# Reading a minibinder's interface with an Ostreococcus phosphatase

How does a small protein cover a greasy patch fringed with charges? This site on an Ostreococcus protein-tyrosine-phosphatase offers helices rich in leucine, valine and phenylalanine, bordered by arginines and lysines. Burying hydrocarbon is generally favorable, but stripping water from a charge is costly.

Target sequence: MRIELAAEAYVAVAALVDRELDRATRVSRCGPRTRRAMDETSSSAKATRDAKVRALFTALLTARSVREDATAVEVTEGVYVGSVGAARNARELRRMGVTHVLAVCDGAPAFSDDEGNGFIRATRAVKDSPEAPIEETFDFCYDFIRDARASGGRVLVHCFQGKSRSATICAMYMMRSLGMSYDEALEKIRAVRPCARPNSGFEKRLRALEKALAERARDGSPSKRRRRSPEIA

Starting 73-residue minibinder: GLEEVIDFLKAVARGELTEQGMTPQQMMDEFMSLIDKIEDEEDMKIIKALLYRYIKLDLFATDEEIEAQLEAD

This is the structural model for those sequences.
């Protein structure tokens, strides 16, 4: 178990570092300073080194920011949103009555105090990119939150920074469960977590969900397979 | 030198530069200025190792564990 915890910690750090390397490569390495004719022995190697070190330092600053962001906030009754910093704060989560933790990350961090703590956990691997098919997780995440709430439990929905992926899942839940529009759900989330903002691709998917829910209500179509909750009229 | 980079990373890890009012961009600029002076590949390996360690500490360690590691470094 301690070996597995260490391995999960390494995976989370590697995922963060890889994300920052991808960003740095896209922004910095368009080749203005690189002379392709060089054998990449000196100047190309230094540029590559500097890009990697910059990405690592960016990852460090991100990790510090996440650590300081240690408080889950309630977006609707019994449903909380937060970062990995909130998810690691088991003592505070227990004080708030959180019983279930749903991670929507591309590398779920392992936390040293989750053993024996009694949290019911689930994870869905999703990159925070406009192309990521986060909607494929909607039914699972909805059922997880719904089942937790039905049992009297309280749920933290988190991703790494608590800004895009987890906000998307919370908005989806509020739209399906409470009949909110996308704008209403996002406004309610941002009222307690101002930094919450689904990325542009996730926003498009939430708008498509909104349209589909409105059409289902107008048509009166039963859809137990497509909808886990009662149809919203 | 290497010692300057290590001292800088410790100051970041302790939150001292944030308390002084440095923005993340100012911290990045200063860090890369120090990195520009590093020529020894073994020094760069040490710096990369410290970066990975400090990222891991921020994500998973208690405040007590962090301070103990910074004192050891």

All structures and binding changes here are computed predictions, not laboratory measurements. Each mutant is made from and compared with the baseline, the best design so far. Residues belong to the binder unless marked as the target's.

## Helix 4 and the following loop

The first mutant changes Lys48 to Trp, Leu51 to Ile, Phe60 to Tyr and Thr62 to Gln. Lys48 and Leu51 share target Leu56, Phe60 meets target Ala9 and Pro109, and Thr62 grazes the surface. Predicted affinity holds steady. Tyr60 adds target Ala12 and Gln62 hydrogen-bonds to the backbone of target Arg88, so extra contacts need not bring a gain.

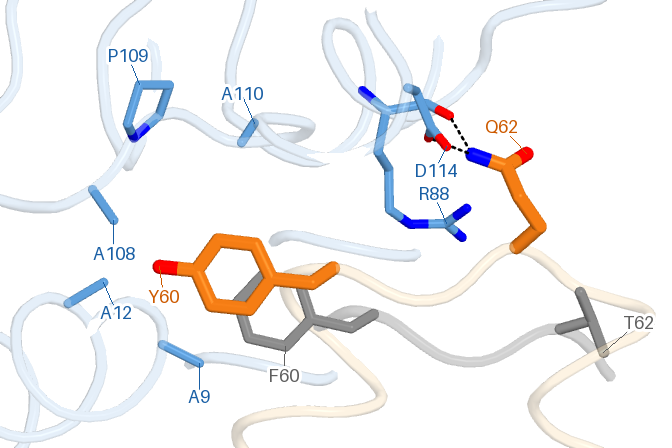
Phe60 to Tyr and Thr62 to Gln near target Ala9 and Arg88, with old side chains gray, new ones orange and target residues blue. Only one of the repeated predictions is pictured each time, with dashes for its possible hydrogen bonds; a bond that most other predictions lack is treated as absent in the text.

Next come Glu19 to Asp, away from the interface, Met44 to Tyr, beside target Arg49, and Lys48 to Val, over target Val53 and Leu56. The model sees little difference. Tyr44 hydrogen-bonds to target Lys46 and Asp50, perhaps offsetting lost backbone bonds to target Arg49.

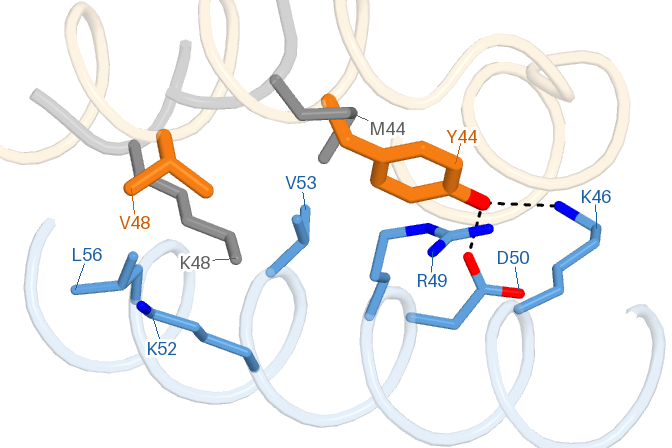
Met44 to Tyr and Lys48 to Val near target Lys46, Asp50 and Leu56.

## Around target Arg64 and Arg67

Asp58 forms a salt bridge with target Arg64, which also bonds to Ala13's backbone. Combining Asp58 to Gly, Ala13 to Met and the noncontacting Ile46 to Thr leaves expected affinity similar. The bridge goes while Met13 reaches target Leu60, suggesting that this charge pair is replaceable.

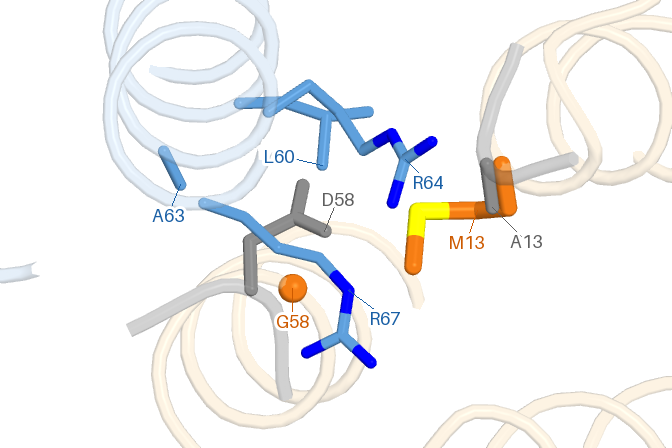
Asp58 to Gly and Ala13 to Met near target Leu60 and Arg64.

Another mutant combines Val12 to Tyr, Ile35 to Phe, Asp58 to Val and Asp63 to Tyr. The originals touch target Phe57, Val53, Arg64 and Arg67, respectively. Binding is about as likely, by the model. Tyr12 spreads over target Leu60, Leu61 and Arg64, but losing both aspartate salt bridges may cancel any benefit.

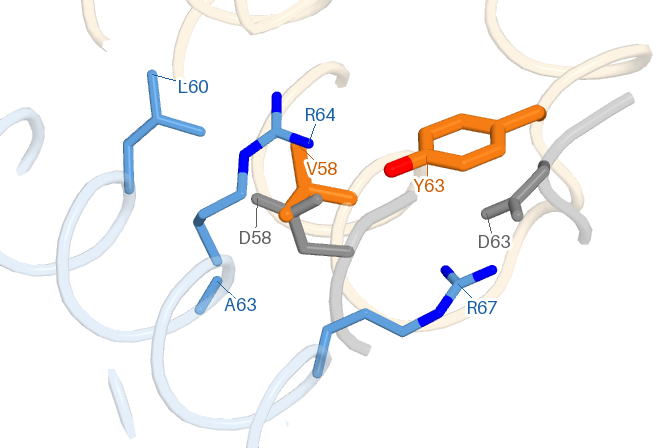
Asp58 to Val and Asp63 to Tyr near target Arg64 and Arg67.

Ile55 nestles among target Val13, Ala59 and Leu60. Ile55 to Phe arrives with Asp58 to Gln, Phe60 to Leu and the peripheral Leu57 to Met, and predicted binding hardly moves. Phe55 reaches target Tyr10 and Gln58 hydrogen-bonds to target Arg64, possibly balancing the packing lost at position 60.

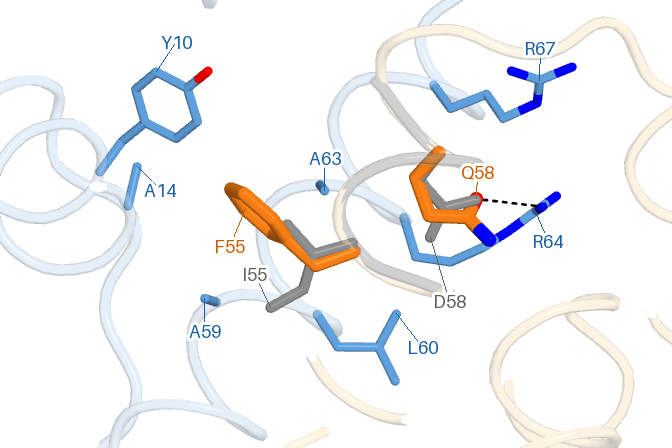
Ile55 to Phe and Asp58 to Gln near target Tyr10 and Arg64, with the old binder overlaid on the new pose.

## The hydrophobic center and its borders

Leu9 and Phe31 lean on target Phe57, while Ala61's backbone bonds to target Arg67 and Arg88. With Leu9 to Met, Phe31 to Tyr, Ile55 to Ser and Ala61 to Val, the design is far less likely to bind, by the model. No reliable pose emerges. Placing hydroxyls in greasy surroundings is one plausible cause.

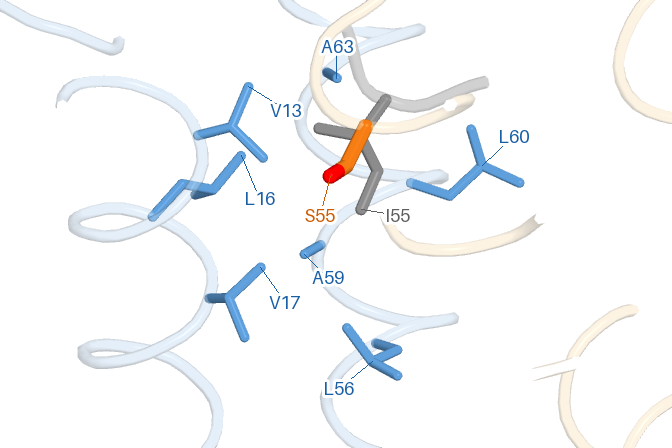
Ile55 to Ser, overlaid on the baseline pose, near target Val13 and Leu60.

Phe31 to Thr and Ala61 to Ile come with Met44 to Gln and Ile66 to Asp, the latter pair replacing side chains against target Arg49 and Arg67. Together they are expected to reduce affinity sharply. The model cannot settle on a placement, so lost aromatic packing and a crowded loop remain guesses.

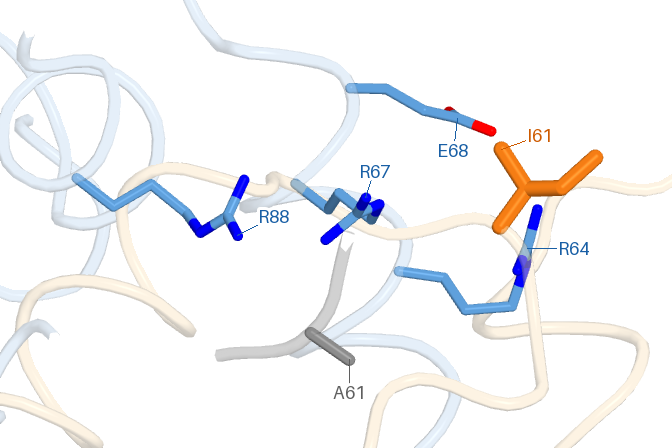
Ala61 to Ile, overlaid on the baseline pose, near target Arg67 and Arg88.

Asp36 to Asn removes a negative charge near target Asp50, alongside Ile55 to Lys in the hydrophobic patch and Thr62 to Asn in the loop. This mutant is predicted to bind much more weakly. Its pose is uncertain, but burying lysine's charge would probably be expensive.

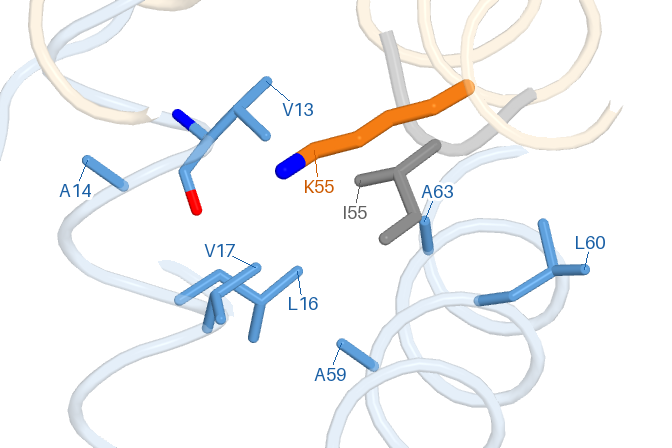
Ile55 to Lys, overlaid on the baseline pose, near target Val13 and Leu60.

Helix 3 takes Pro24 to Arg, Met28 to Thr, Phe31 to Ile and Asp36 to Glu. Pro24 only brushes target Leu61, whereas Met28 and Phe31 both cover target Phe57. Predicted affinity falls steeply. There is no dependable structure to inspect, though the smaller branched side chains may leave that target ring poorly covered.

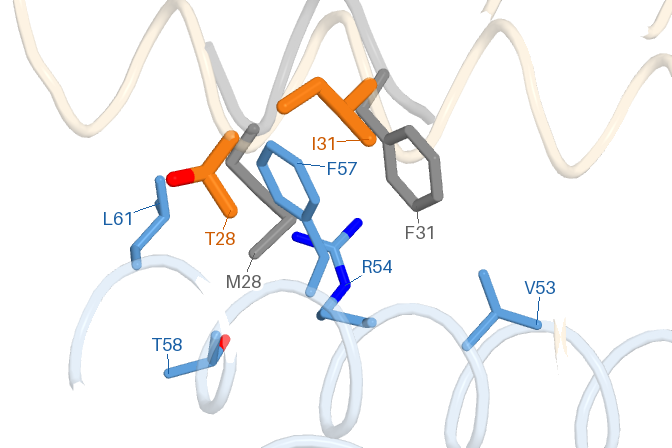
Met28 to Thr and Phe31 to Ile, overlaid on the baseline pose, near target Val53 and Phe57.

Met32 lies against target Asp50 and Arg54, and Tyr54 against target Leu60. Changing Met32 to Ile, Asp36 to Glu, Tyr54 to His and Ala61 to Leu is expected to reduce affinity greatly. The binder shifts, Ile32 scarcely reaches the target, Leu61 disengages and backbone bonds to target Arg49 vanish. Both ends of the interface seem loosened.

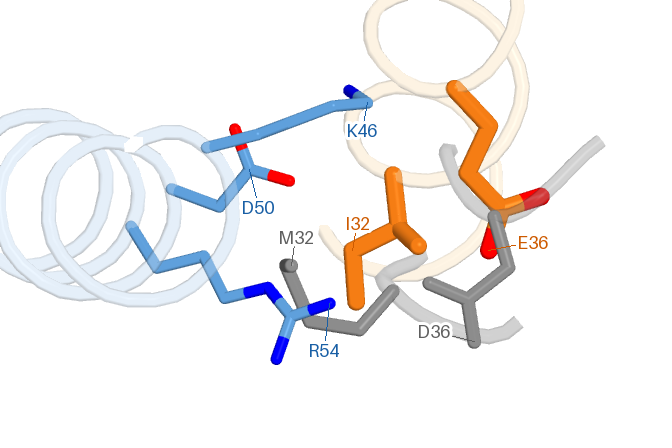
Met32 to Ile and Asp36 to Glu near target Lys46, Asp50 and Arg54.

## Where helices 1 and 4 meet the target

Near target Arg64 and Arg67, one mutant changes Ala13 to Glu, Arg14 to Tyr, Asp58 to Met and Ile66 to Tyr. Modelled affinity stays level. Met58 preserves the aspartate's packing without its salt bridge, and Glu13 touches target Leu60 but loses its backbone bond. Again, position 58 appears not to need a charge.

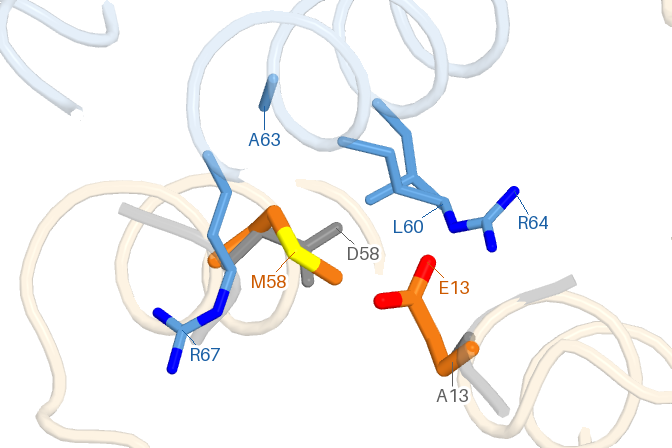
Asp58 to Met and Ala13 to Glu near target Leu60 and Arg64.

Lys56 rests on target Val13. Lys56 to Phe is joined by Met32 to Gly, Asp58 to Leu and Ile66 to Val, at positions touching target Arg54, Arg64 and Arg67. The mutant is predicted to bind more tightly, and all four mutations enter the baseline. Phe56 meets target Ala9, Leu58 lies along target Ala63, Arg64 and Arg67, and Gly32 and Val66 make little contact. Trading charges for hydrocarbon may suit this surface, since arginine has a nonpolar stem, though no mutation is tested alone.

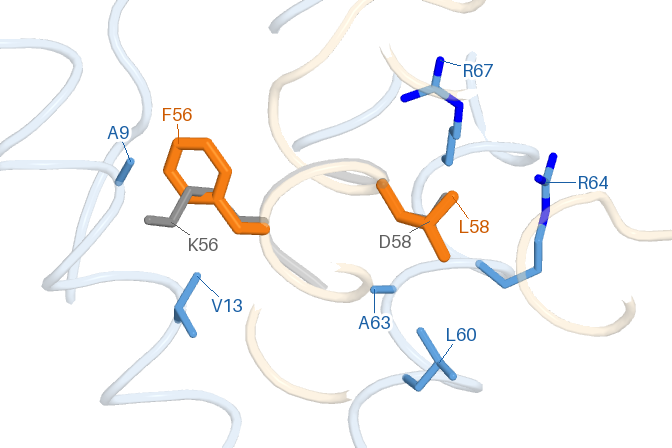
Asp58 to Leu and Lys56 to Phe near target Ala9, Val13 and Arg64.

In this baseline, Glu41 pairs with target Arg49. Glu41 to Met, Phe56 to Tyr and Leu58 to Lys make binding less likely, by the model. That salt bridge disappears, Tyr56 still meets target Ala9, and Lys58 brings positive charge close to target Arg67. Either electrostatic change could be responsible.

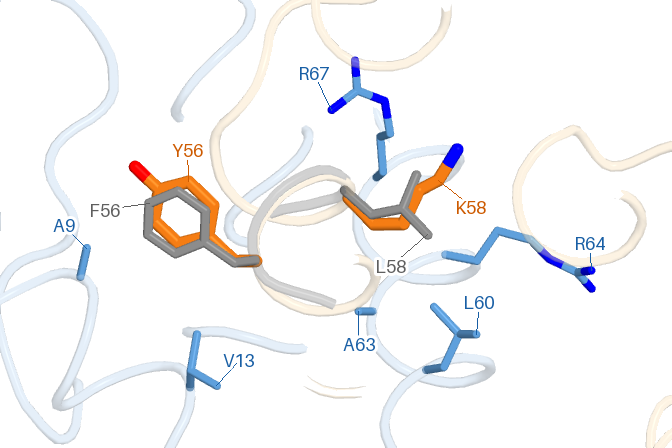
Leu58 to Lys and Phe56 to Tyr near target Ala9 and Arg67.

Ala13 to Met, at the backbone contact with target Arg64, accompanies two reversions at lightly engaged positions, Gly32 to Met and Val66 to Ile. Expected affinity is essentially unchanged, so none is kept. Met32 regains target Asp50 and Arg54, but packing elsewhere on target Leu60 and Leu61 slips, perhaps an even trade.

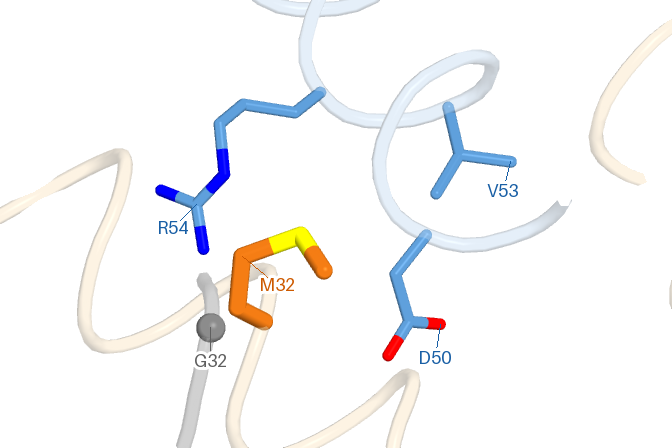
Gly32 to Met near target Asp50, Val53 and Arg54.

Val12 now touches target Phe57 and Leu60. Val12 to Tyr, again with Gly32 to Met and Val66 to Ile, is expected to enhance affinity, and this mutant becomes the baseline. Tyr12 covers target Leu60, Leu61 and Arg64, with a backbone bond to that arginine. Because the same reversions bring no gain alongside Met13, tyrosine is the likeliest contributor. Its earlier neutral showing suggests that the accompanying mutations matter.

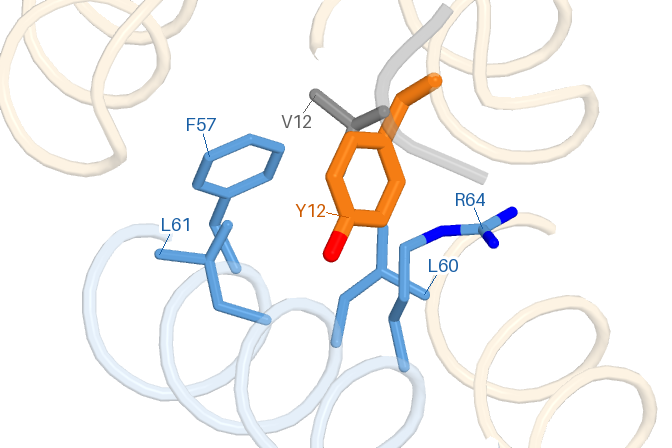
Val12 to Tyr near target Phe57, Leu60, Leu61 and Arg64.

## From helix 4 into helix 5

The next mutations are Tyr52 to Ser, Leu59 to Arg, Phe60 to Arg and Asp63 to Gly. The originals contact target Val17, Phe160, Phe111 and Arg67, respectively. Weaker binding is predicted. The pose moves and all four positions largely let go, plausibly because arginines fit poorly on hydrophobic surfaces bordered by positive charge.

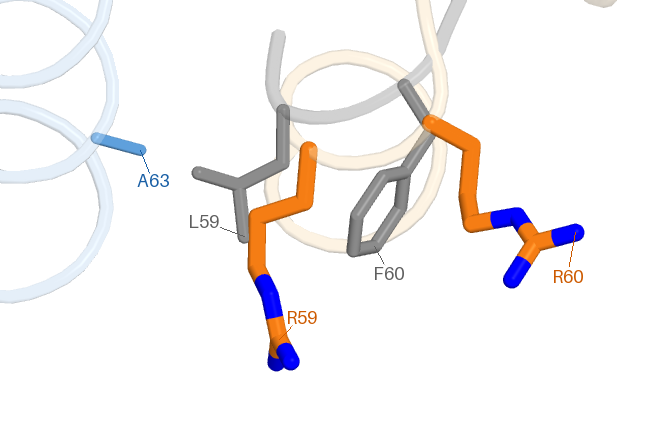
Leu59 to Arg and Phe60 to Arg near target Ala63, with the old binder overlaid on the new pose.

Lys48 to Tyr, Phe60 to Leu and Ala61 to Ile alter residues touching target Leu56, Pro109 and Arg88. The set is expected to reduce affinity. Tyr48 adds target Lys52, but Leu60 loses target Val84 and Pro109, and Ile61 loses the bond to target Arg88. Since an earlier mutant tolerates Leu60, suspicion leans toward Ile61.

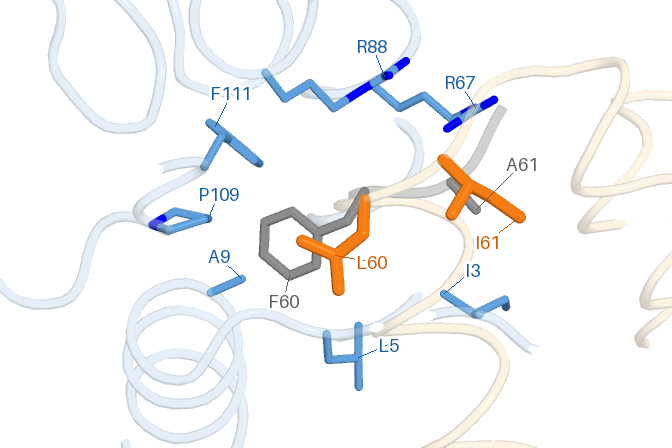
Phe60 to Leu and Ala61 to Ile near target Arg88, Pro109 and Phe111.

Asp36 now pairs with target Lys46, and Glu65 touches target Ile3. With Asp36 to Ala, Ala61 to Val and Glu65 to Arg, the design is predicted to bind far more weakly. The salt bridge and position 61's bond to target Arg88 disappear, while Arg65 approaches the like-charged target Arg2. All three may contribute.

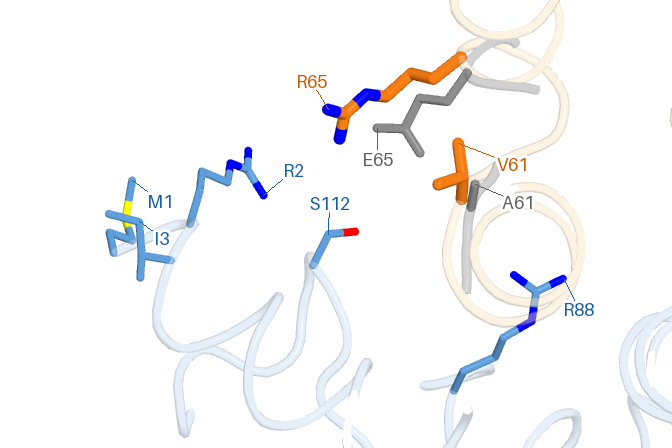
Ala61 to Val and Glu65 to Arg near target Arg2, Ile3 and Arg88.

## The whole interface

The best design carries Val12 to Tyr, Lys56 to Phe and Asp58 to Leu, and is predicted to bind far more tightly than the start, with a confidently modelled interface.

Final sequence: GLEEVIDFLKAYARGELTEQGMTPQQMMDEFMSLIDKIEDEEDMKIIKALLYRYIFLLLFATDEEIEAQLEAD

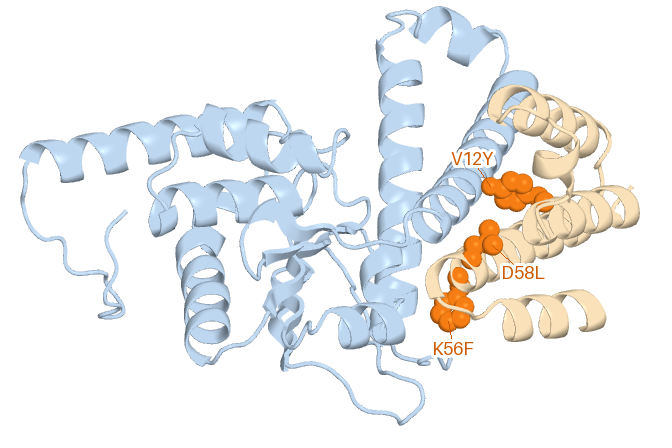
The final complex, with the target pale blue, the binder pale orange and side chains that differ from the start as orange spheres.

The predictions favor a hydrophobic center, with Met28 and Phe31 on target Phe57 and a large nonpolar residue at position 55. They favor extending that cover with aromatics at positions 12 and 56 and leucine at 58, while keeping Leu59 and Phe60 packed. At the rim, they favor a small Ala61, whose backbone bonds to target Arg67 and Arg88, and acidic partners for target Lys46 and Arg67.

The changes to avoid appear to be polar residues at 55, replacements for Phe31, larger side chains at 61 and new positive charges beside the target's arginines. Each of these lessons is inferred from mutations made in groups.